# Mutating a nanobody against a DUF35 protein

The target is a DUF35 domain-containing protein from Thermoprotei: MVRVQVCRRCGRINLPFKYRCKCGSREFDYIEMNIEGTLVATTKIFITPKGYPSPLLVGLVDAGNLKLLVRLEEEAPVGNVIEVVQADGGVLVGRPKKLVTDGS

The starting nanobody, numbered sequentially rather than by an antibody scheme: EVQLVESGGGLVQPGGSLRLSCTTSTSLSNVNIIGWYRQAPGKQRELVASITIADYPRYADSMKGRFTISRDNARNTVFLEMNNLTTEDTAVYYCNAIARSPRRGPGLYWGQGTQVTVSS

Here is the predicted structure of the unmutated complex.
Amino acid sequence: MVRVQVCRRCGRINLPFKYRCKCGSREFDYIEMNIEGTLVATTKIFITPKGYPSPLLVGLVDAGNLKLLVRLEEEAPVGNVIEVVQADGGVLVGRPKKLVTDGS
Amino acid sequence: EVQLVESGGGLVQPGGSLRLSCTTSTSLSNVNIIGWYRQAPGKQRELVASITIADYPRYADSMKGRFTISRDNARNTVFLEMNNLTTEDTAVYYCNAIARSPRRGPGLYWGQGTQVTVSS
């Protein structure tokens, strides 16, 4: 799950969080949601911060009104469906989904 | 756990009207946005109307001023008034809400759906 910001006035969902909604409101609730989207870009980063794998897999996920930069758990082709979750420290992590799950 | 219970669906002749109701198991003061989606056979689910905790309604662009969404906080109920119905309005109508979960878990809830059928 991912914690998103929901505007109390207009209902807009924001991530990253905004100080002021596009509608001008400063009143928000913070709601956990299951987020899925389509992988629209991917890259590898070979020189990584301490504690991160090398290469670090990064993806841009299009979840409709949200465009999310995530760390991918595994390589996936552009167009794949990605489940987005929030790890410790608020890092967004993308898990590629497979439509056929029987690996035998 | 938030439950959404729809009612008011049924069979109606073209040109007729229906009022759908969605009753929540929590106070509407805990519900950020609540509304209606519909899904016709062979089509994708689409937004019909929604209303925020601030009483701010929204309607899909395909609306022709025929549908009205409203809240009744005292009854924890949201209504969809549907007028001048046509066969193209035939679908399952789902209540959908974004609300605070009383326990850890997703804050997005769906009802089971209510069938609306417009036929002669």
């Amino acid at each position: 799950m991912v914690r998103v910001q929901v505007c109390r006035r207009c209902g807009r969902i924001n991530l990253p969080f905004k100080y002021r909604c596009k509608c001008g409101s400063r009143e928000f609730d913070y709601i956990e949601m299951n987020i899925e989207g389509t992988l629209v870009a991917t890259t590898k980063i070979f020189i990584t911060p301490k504690g991160y794998p090398s290469p670090l897999l990064v993806g841009l996920v299009d979840a409709g009104n949200l465009k999310l930069l995530v760390r991918l758990e595994e390589e996936a082709p552009v167009g794949n469906v990605i489940e987005v979750v929030q790890a410790d420290g608020g890092v967004l992590v993308g898990r590629p989904k497979k439509l056929v799950t029987d690996g035998s | 756990e938030v439950q959404l219970v729809e009612s008011g669906g049924g069979l109606v002749q073209p040109g007729g009207s229906l009022r759908l109701s969605c009753t929540t198991s929590t106070s509407l003061s805990n519900v950020n946005i609540i509304g209606w989606y519909r899904q016709a056979p062979g089509k994708q689910r689409e937004l019909v109307a929604s209303i925020t905790i601030a009483d701010y309604p929204r309607y899909a662009d395909s609306m022709k001023g025929r549908f009205t969404i409203s809240r009744d906080n005292a009854r924890n109920t949201v209504f969809l008034e549907m007028n001048n119905l046509t066969t193209e309005d035939t679908a399952v109508y789902y209540c959908n809400a974004i609300a605070r979960s009383p326990r850890r878990g997703p804050g997005l809830y769906w009802g089971q759906g209510t069938q609306v059928t417009v036929s002669s």

Every structure and binding effect here is a computer prediction, not a measurement.

## Design 1: I53P+R100K

The predicted effect of I53P+R100K is strongly negative. In the starting nanobody, Ile53 rests against target Arg8 and Arg100 forms a salt bridge with target Asp29. The mutant cannot be placed reliably. Proline may distort CDR2, or lysine may pair less well with Asp29.

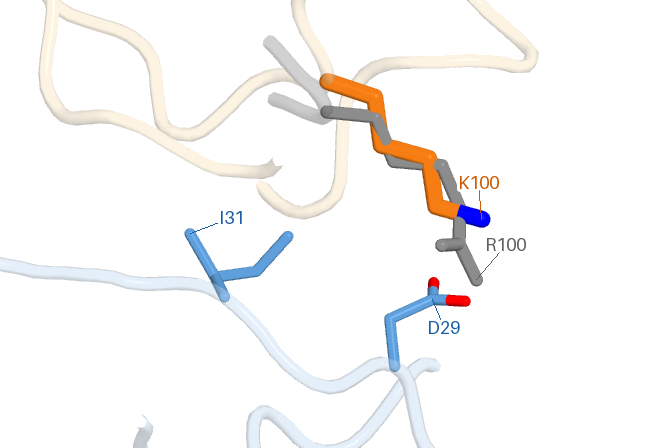
R100K overlaid on the earlier pose near Asp29 and Ile31, with the old side chain gray, the new one orange and target residues blue. Each close-up shows one of several predicted models, with close polar atoms joined by dashes; the description keeps to bonds found in a majority of the models.

## Design 2: R104Q

With R104Q, computed binding goes down. Arg104 in CDR3 has no consistent target contact to lose, yet the mutant's placement becomes uncertain. The contacts don't explain this.

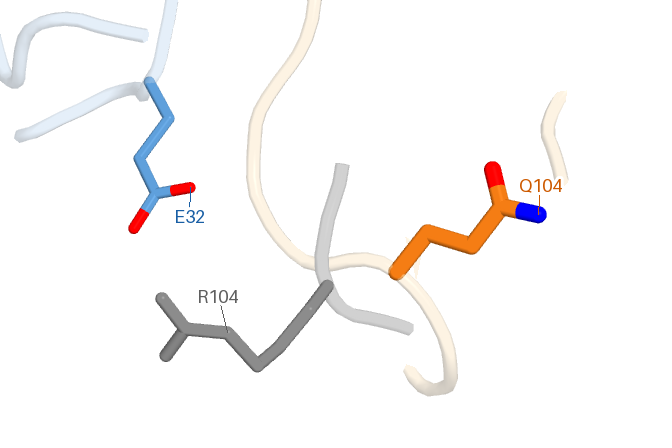
R104Q overlaid on the earlier pose, near target Glu32.

## Design 3: T52I+G105Y

T52I+G105Y is inferior by the score. Thr52 in CDR2 lies against target Arg9 and Cys10 and hydrogen-bonds to the Arg9 backbone. Isoleucine lacks that hydroxyl and meets target Ile31 and Met33 in a different pose. Gly105 only grazes the target, and Tyr105 finds no lasting partner.

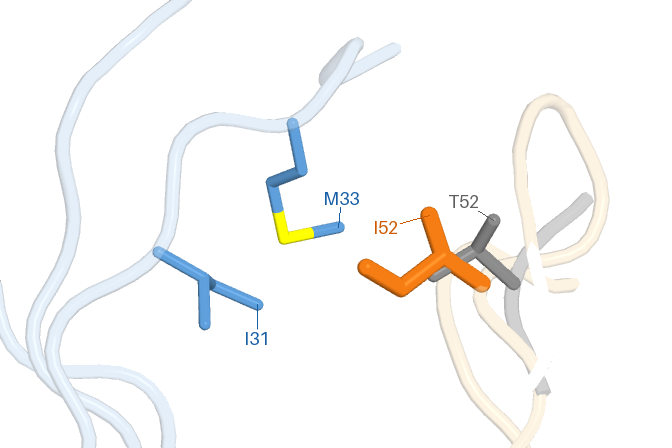
T52I near target Ile31 and Met33, with the old binder overlaid on the new pose.

## Design 4: R58I

R58I sends computed binding sharply down. Arg58 in CDR2 sits near target Arg12, a like charge, but isoleucine leaves no dependable pose. Removing that repulsion is apparently not enough.

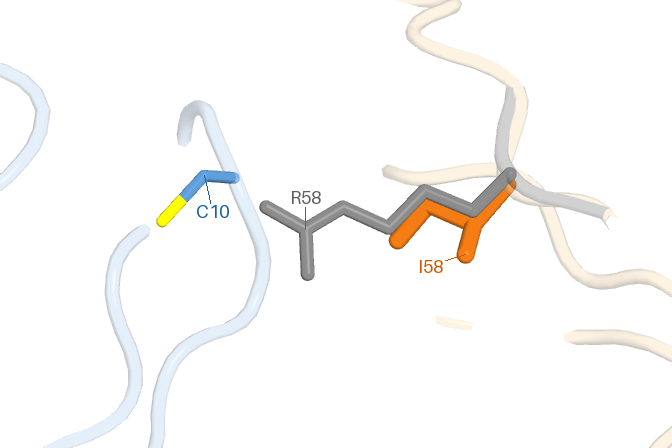
R58I overlaid on the earlier pose, near target Cys10.

## Design 5: T52W+I98L+G107N

T52W+I98L+G107N is far inferior by the score. It alters three contact points: Thr52 at the target's Arg9 loop, Ile98 against target Ile31 and Met33, and Gly107, whose backbone pairs with target Glu32. No convincing complex emerges, and any of the three could be responsible.

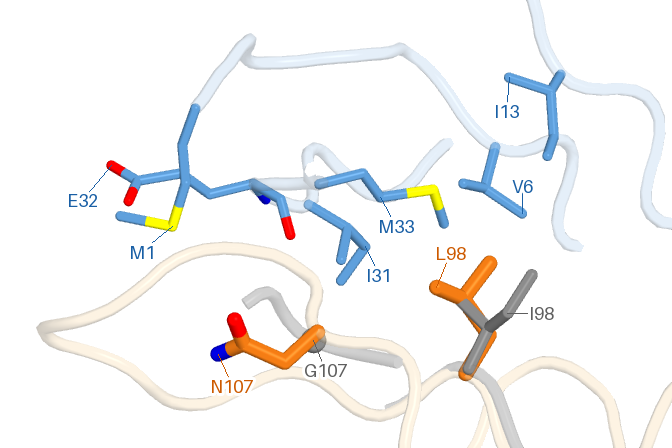
I98L and G107N overlaid on the earlier pose, near target Ile31, Glu32 and Met33.

## Design 6: N32Q+P106Y+L108I

For N32Q+P106Y+L108I, the predicted effect is positive, and this becomes the best design so far. The pose shifts. Gln32 in CDR1 keeps asparagine's contact with target Val6 and hydrogen bond to Asp29. Where Pro106 touched target Met1, Tyr106 covers Ile31 and Met33 and pairs backbones with Glu32 and Asn34. Ile108 reaches target Met33, whereas Leu108 had no regular partner.

Tyrosine supplies a backbone NH that proline lacks, which may help CDR3 align with the target strand, though no mutation is isolated here.

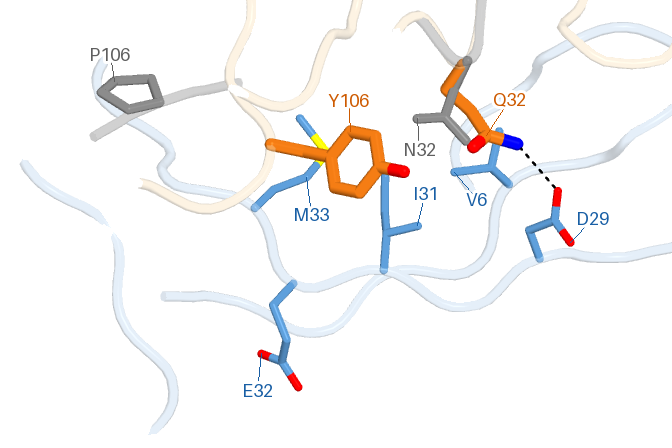
N32Q and P106Y near target Val6, Asp29, Ile31, Glu32 and Met33, with the old binder overlaid on the new pose.

## Design 7: I53K+Y56Q+R104H

Computed binding drops steeply with I53K+Y56Q+R104H, relative to design 6. Ile53 and Arg104 only brush the target there, while Tyr56 leans on target Arg9. Losing that ring or adding lysine near target Arg8 could hurt, but the new pose is too uncertain to tell.

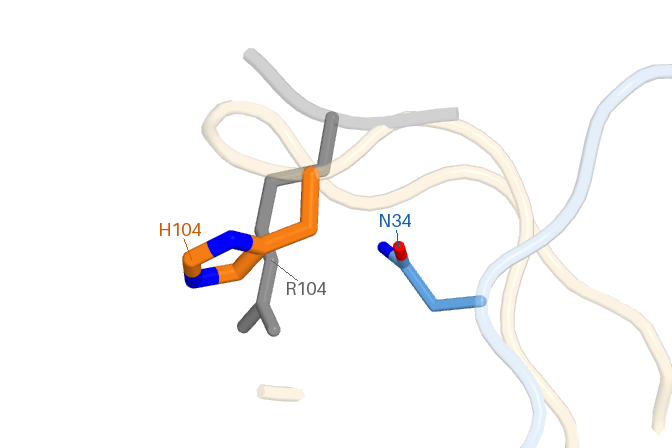
R104H near target Asn34.

## Design 8: G107D

G107D has a negative predicted effect. Gly107 skims target Asn34, while Asp107 lightly touches Gly64 and Asn65 in a different pose. A charged side chain may fit poorly beside the backbone pairing at nanobody position 106.

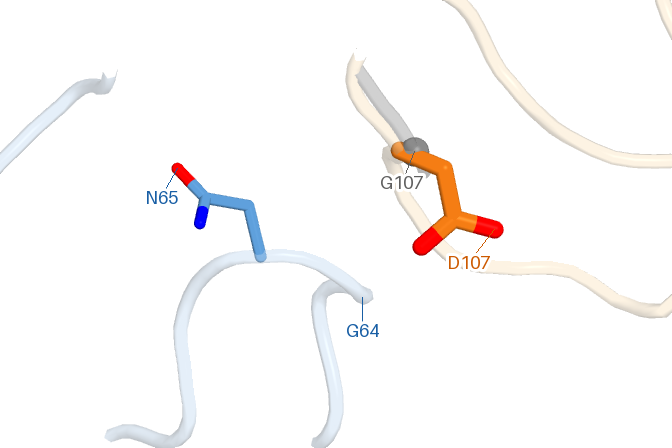
G107D near target Gly64 and Asn65, with the old binder overlaid on the new pose.

## Design 9: Y56D

By the score, Y56D is inferior. Tyr56 lies against target Arg9, and although aspartate could in principle pair with arginine, it holds no contact and the nanobody docks differently. This position may need nonpolar surface more than charge.

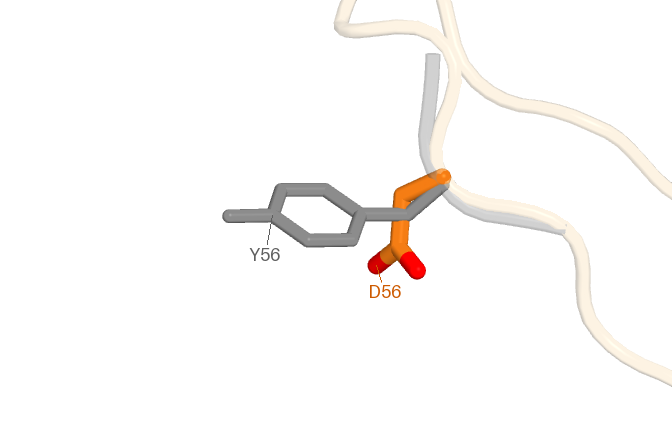
Y56D with the old binder overlaid on the new pose and no target residue close enough to draw.

## Design 10: R58H

Computed binding goes down with R58H. Histidine relieves the like-charge approach to target Arg12 and touches Cys10, but nanobody Ala54 loses its contact with target Arg8. As with isoleucine, a largely neutral replacement does not pay off.

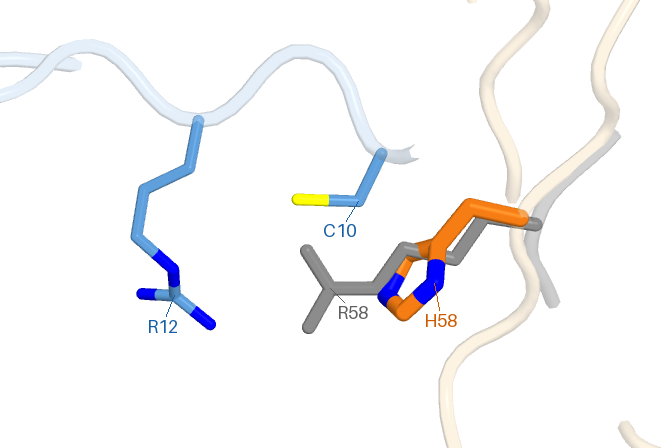
R58H near target Cys10 and Arg12.

## Design 11: Q32N+I98L

Q32N+I98L has a large negative predicted effect, with no trustworthy pose. It shortens Gln32, which contacts target Val6 and Asp29, and moves the branch point of Ile98, which sits against target Ile13 and Met33. I98L also appears in design 5, making it suspect, but it is not isolated in either.

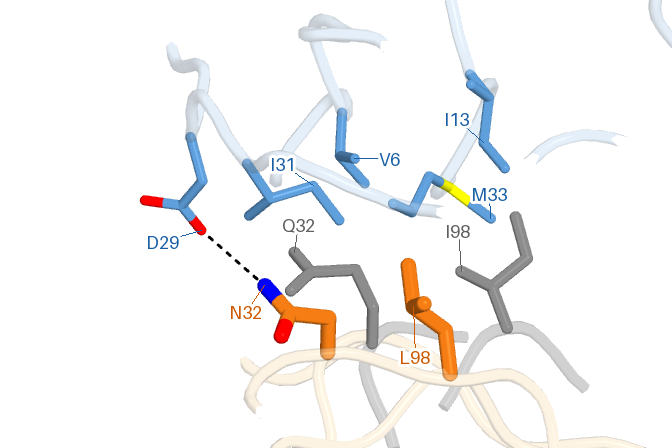
Q32N and I98L near target Val6, Ile13, Asp29, Ile31 and Met33.

## Design 12: Q32T+A54E

Q32T+A54E comes out far inferior by the score. The shorter Thr32 loses the hydrogen bond to target Asp29 and hardly reaches Val6. Glu54 only grazes target Arg8, where alanine fitted closely. Hydrogen bonds from Thr52 to target Arg8 and from Tyr106 to target Glu32 also disappear, suggesting a broadly loosened interface.

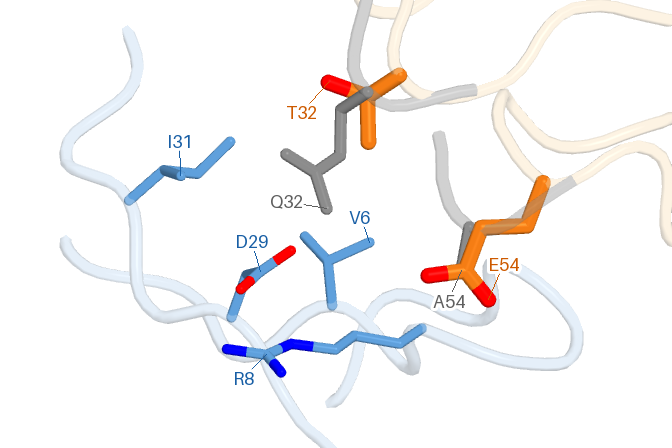
Q32T and A54E near target Val6, Arg8, Asp29 and Ile31.

## Design 13: R104G+I108T

With R104G+I108T, computed binding goes up, and this replaces design 6 as the best design so far. Arg104 merely brushes target Asn34, whereas Gly104 hydrogen-bonds to it through the backbone, perhaps thanks to glycine's flexibility. The gain comes despite Thr108 giving up most of isoleucine's contact with target Met33 and nanobody Asn96 losing a hydrogen bond to target Asn65.

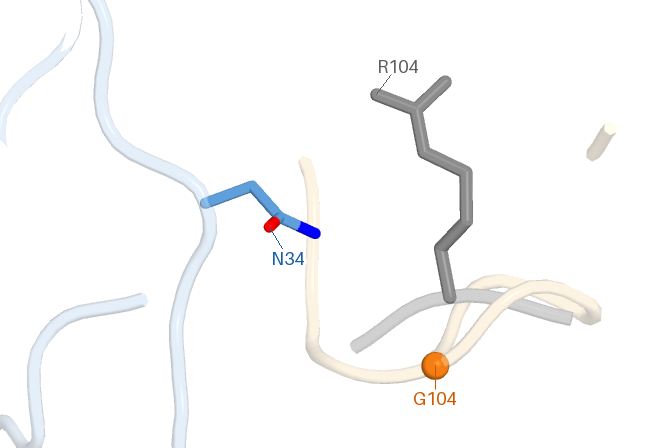
R104G near target Asn34.

## Design 14: R58E

The predicted effect of R58E is positive, so it is carried forward. Where arginine faced a like charge, Glu58 forms salt bridges with target Arg12 and Lys22. Neither isoleucine nor histidine can do that, which plausibly explains the difference.

The pose shifts too. Nanobody Gln32 trades target Val6 and Asp29 for Ile13 and a hydrogen bond to the Gly11 backbone, while nanobody Ile33 moves onto target Arg12.

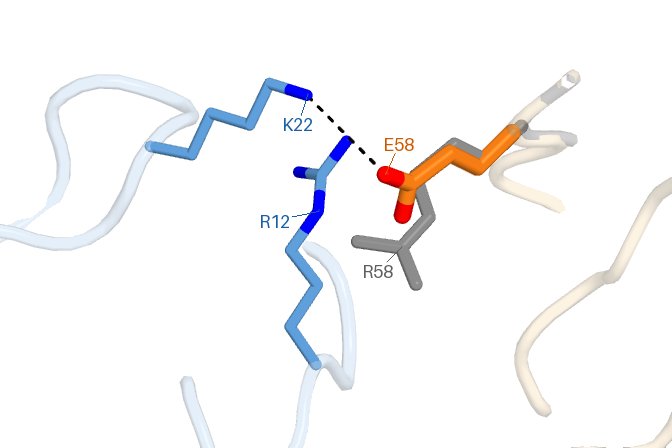
R58E near target Arg12 and Lys22, with the old binder overlaid on the new pose.

## Design 15: T108I

T108I is superior by the score and becomes the best design so far. Thr108 only skirts the target, while the restored isoleucine settles against target Met33 and Ile35, although nanobody Tyr106 loses Met33. A hydrophobic side chain seems to suit this patch, which hints that R104G drove the gain in design 13.

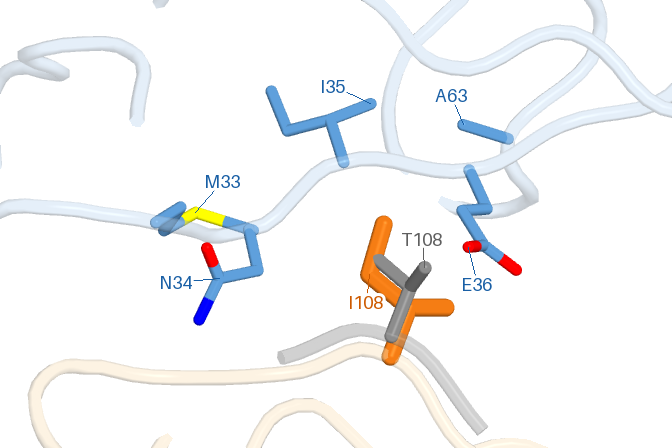
T108I near target Met33, Asn34, Ile35, Glu36 and Ala63.

## Design 16: A54V

A54V brings a large fall in computed binding. Ala54 fits against target Cys10, but Val54 meets Arg8 instead. Nanobody Gln32 returns to target Val6 and Asp29, and both it and Ile33 lose target Ile13. The extra bulk may block the arrangement that came with Glu58.

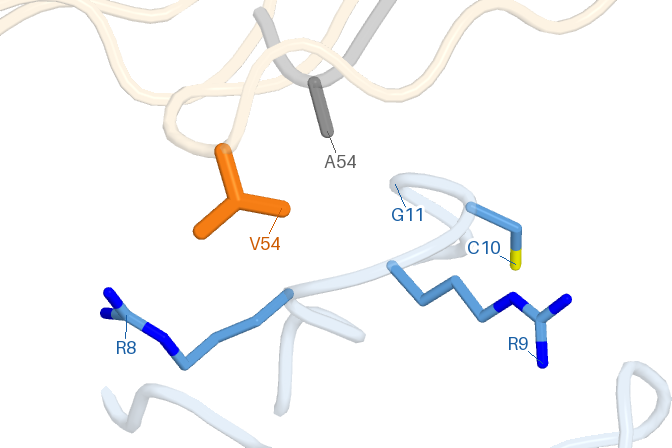
A54V near target Arg8, Arg9, Cys10 and Gly11.

## Design 17: Y56V

For Y56V, the predicted effect is about neutral, and tyrosine stays. Tyr56 contacts target Arg9 and Cys10, while valine keeps only Cys10. The ring therefore looks dispensable in this pose, provided some nonpolar contact remains.

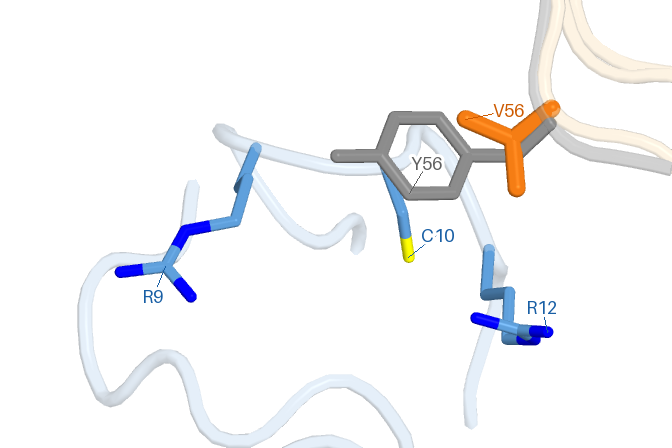
Y56V near target Arg9, Cys10 and Arg12.

## What the predictions favor

The overall best is design 15, carrying N32Q+R58E+R104G+P106Y+L108I. It is far superior to the start by the score, and its modelled interface is confident.

Its sequence: EVQLVESGGGLVQPGGSLRLSCTTSTSLSNVQIIGWYRQAPGKQRELVASITIADYPEYADSMKGRFTISRDNARNTVFLEMNNLTTEDTAVYYCNAIARSPRGGYGIYWGQGTQVTVSS

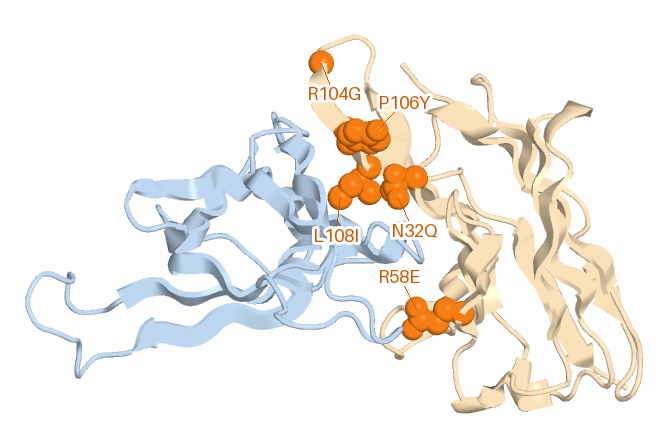
The final complex, with the target pale blue, the nanobody pale orange and side chains that differ from the start as orange spheres.

Along the target's Arg9–Ile13 stretch, the predictions favor an acid at nanobody position 58, facing target Arg12 and Lys22. They also favor a small Ala54 and a nonpolar contact from position 56 against target Cys10. Gln32 and Thr52 hydrogen-bond to the target backbone here, and Ile33 rests on target Arg12 and Ile13.

Along target Ile31–Ile35, they favor hydrophobic packing from Ile98, Tyr106 and Ile108, backbone pairing at position 106, and glycine at 104 and 107. The framework contributes too, though it is never mutated: Tyr37 and Trp110 touch target Gly64, and Arg45 forms a salt bridge with target Asp62.

The predictions argue against arginine, isoleucine or histidine at nanobody position 58, extra bulk at 54, aspartate at 56 or 107, and threonine at 108. Shortening Gln32 or replacing Thr52 or Ile98 also looks risky, but that evidence comes only from combined mutations.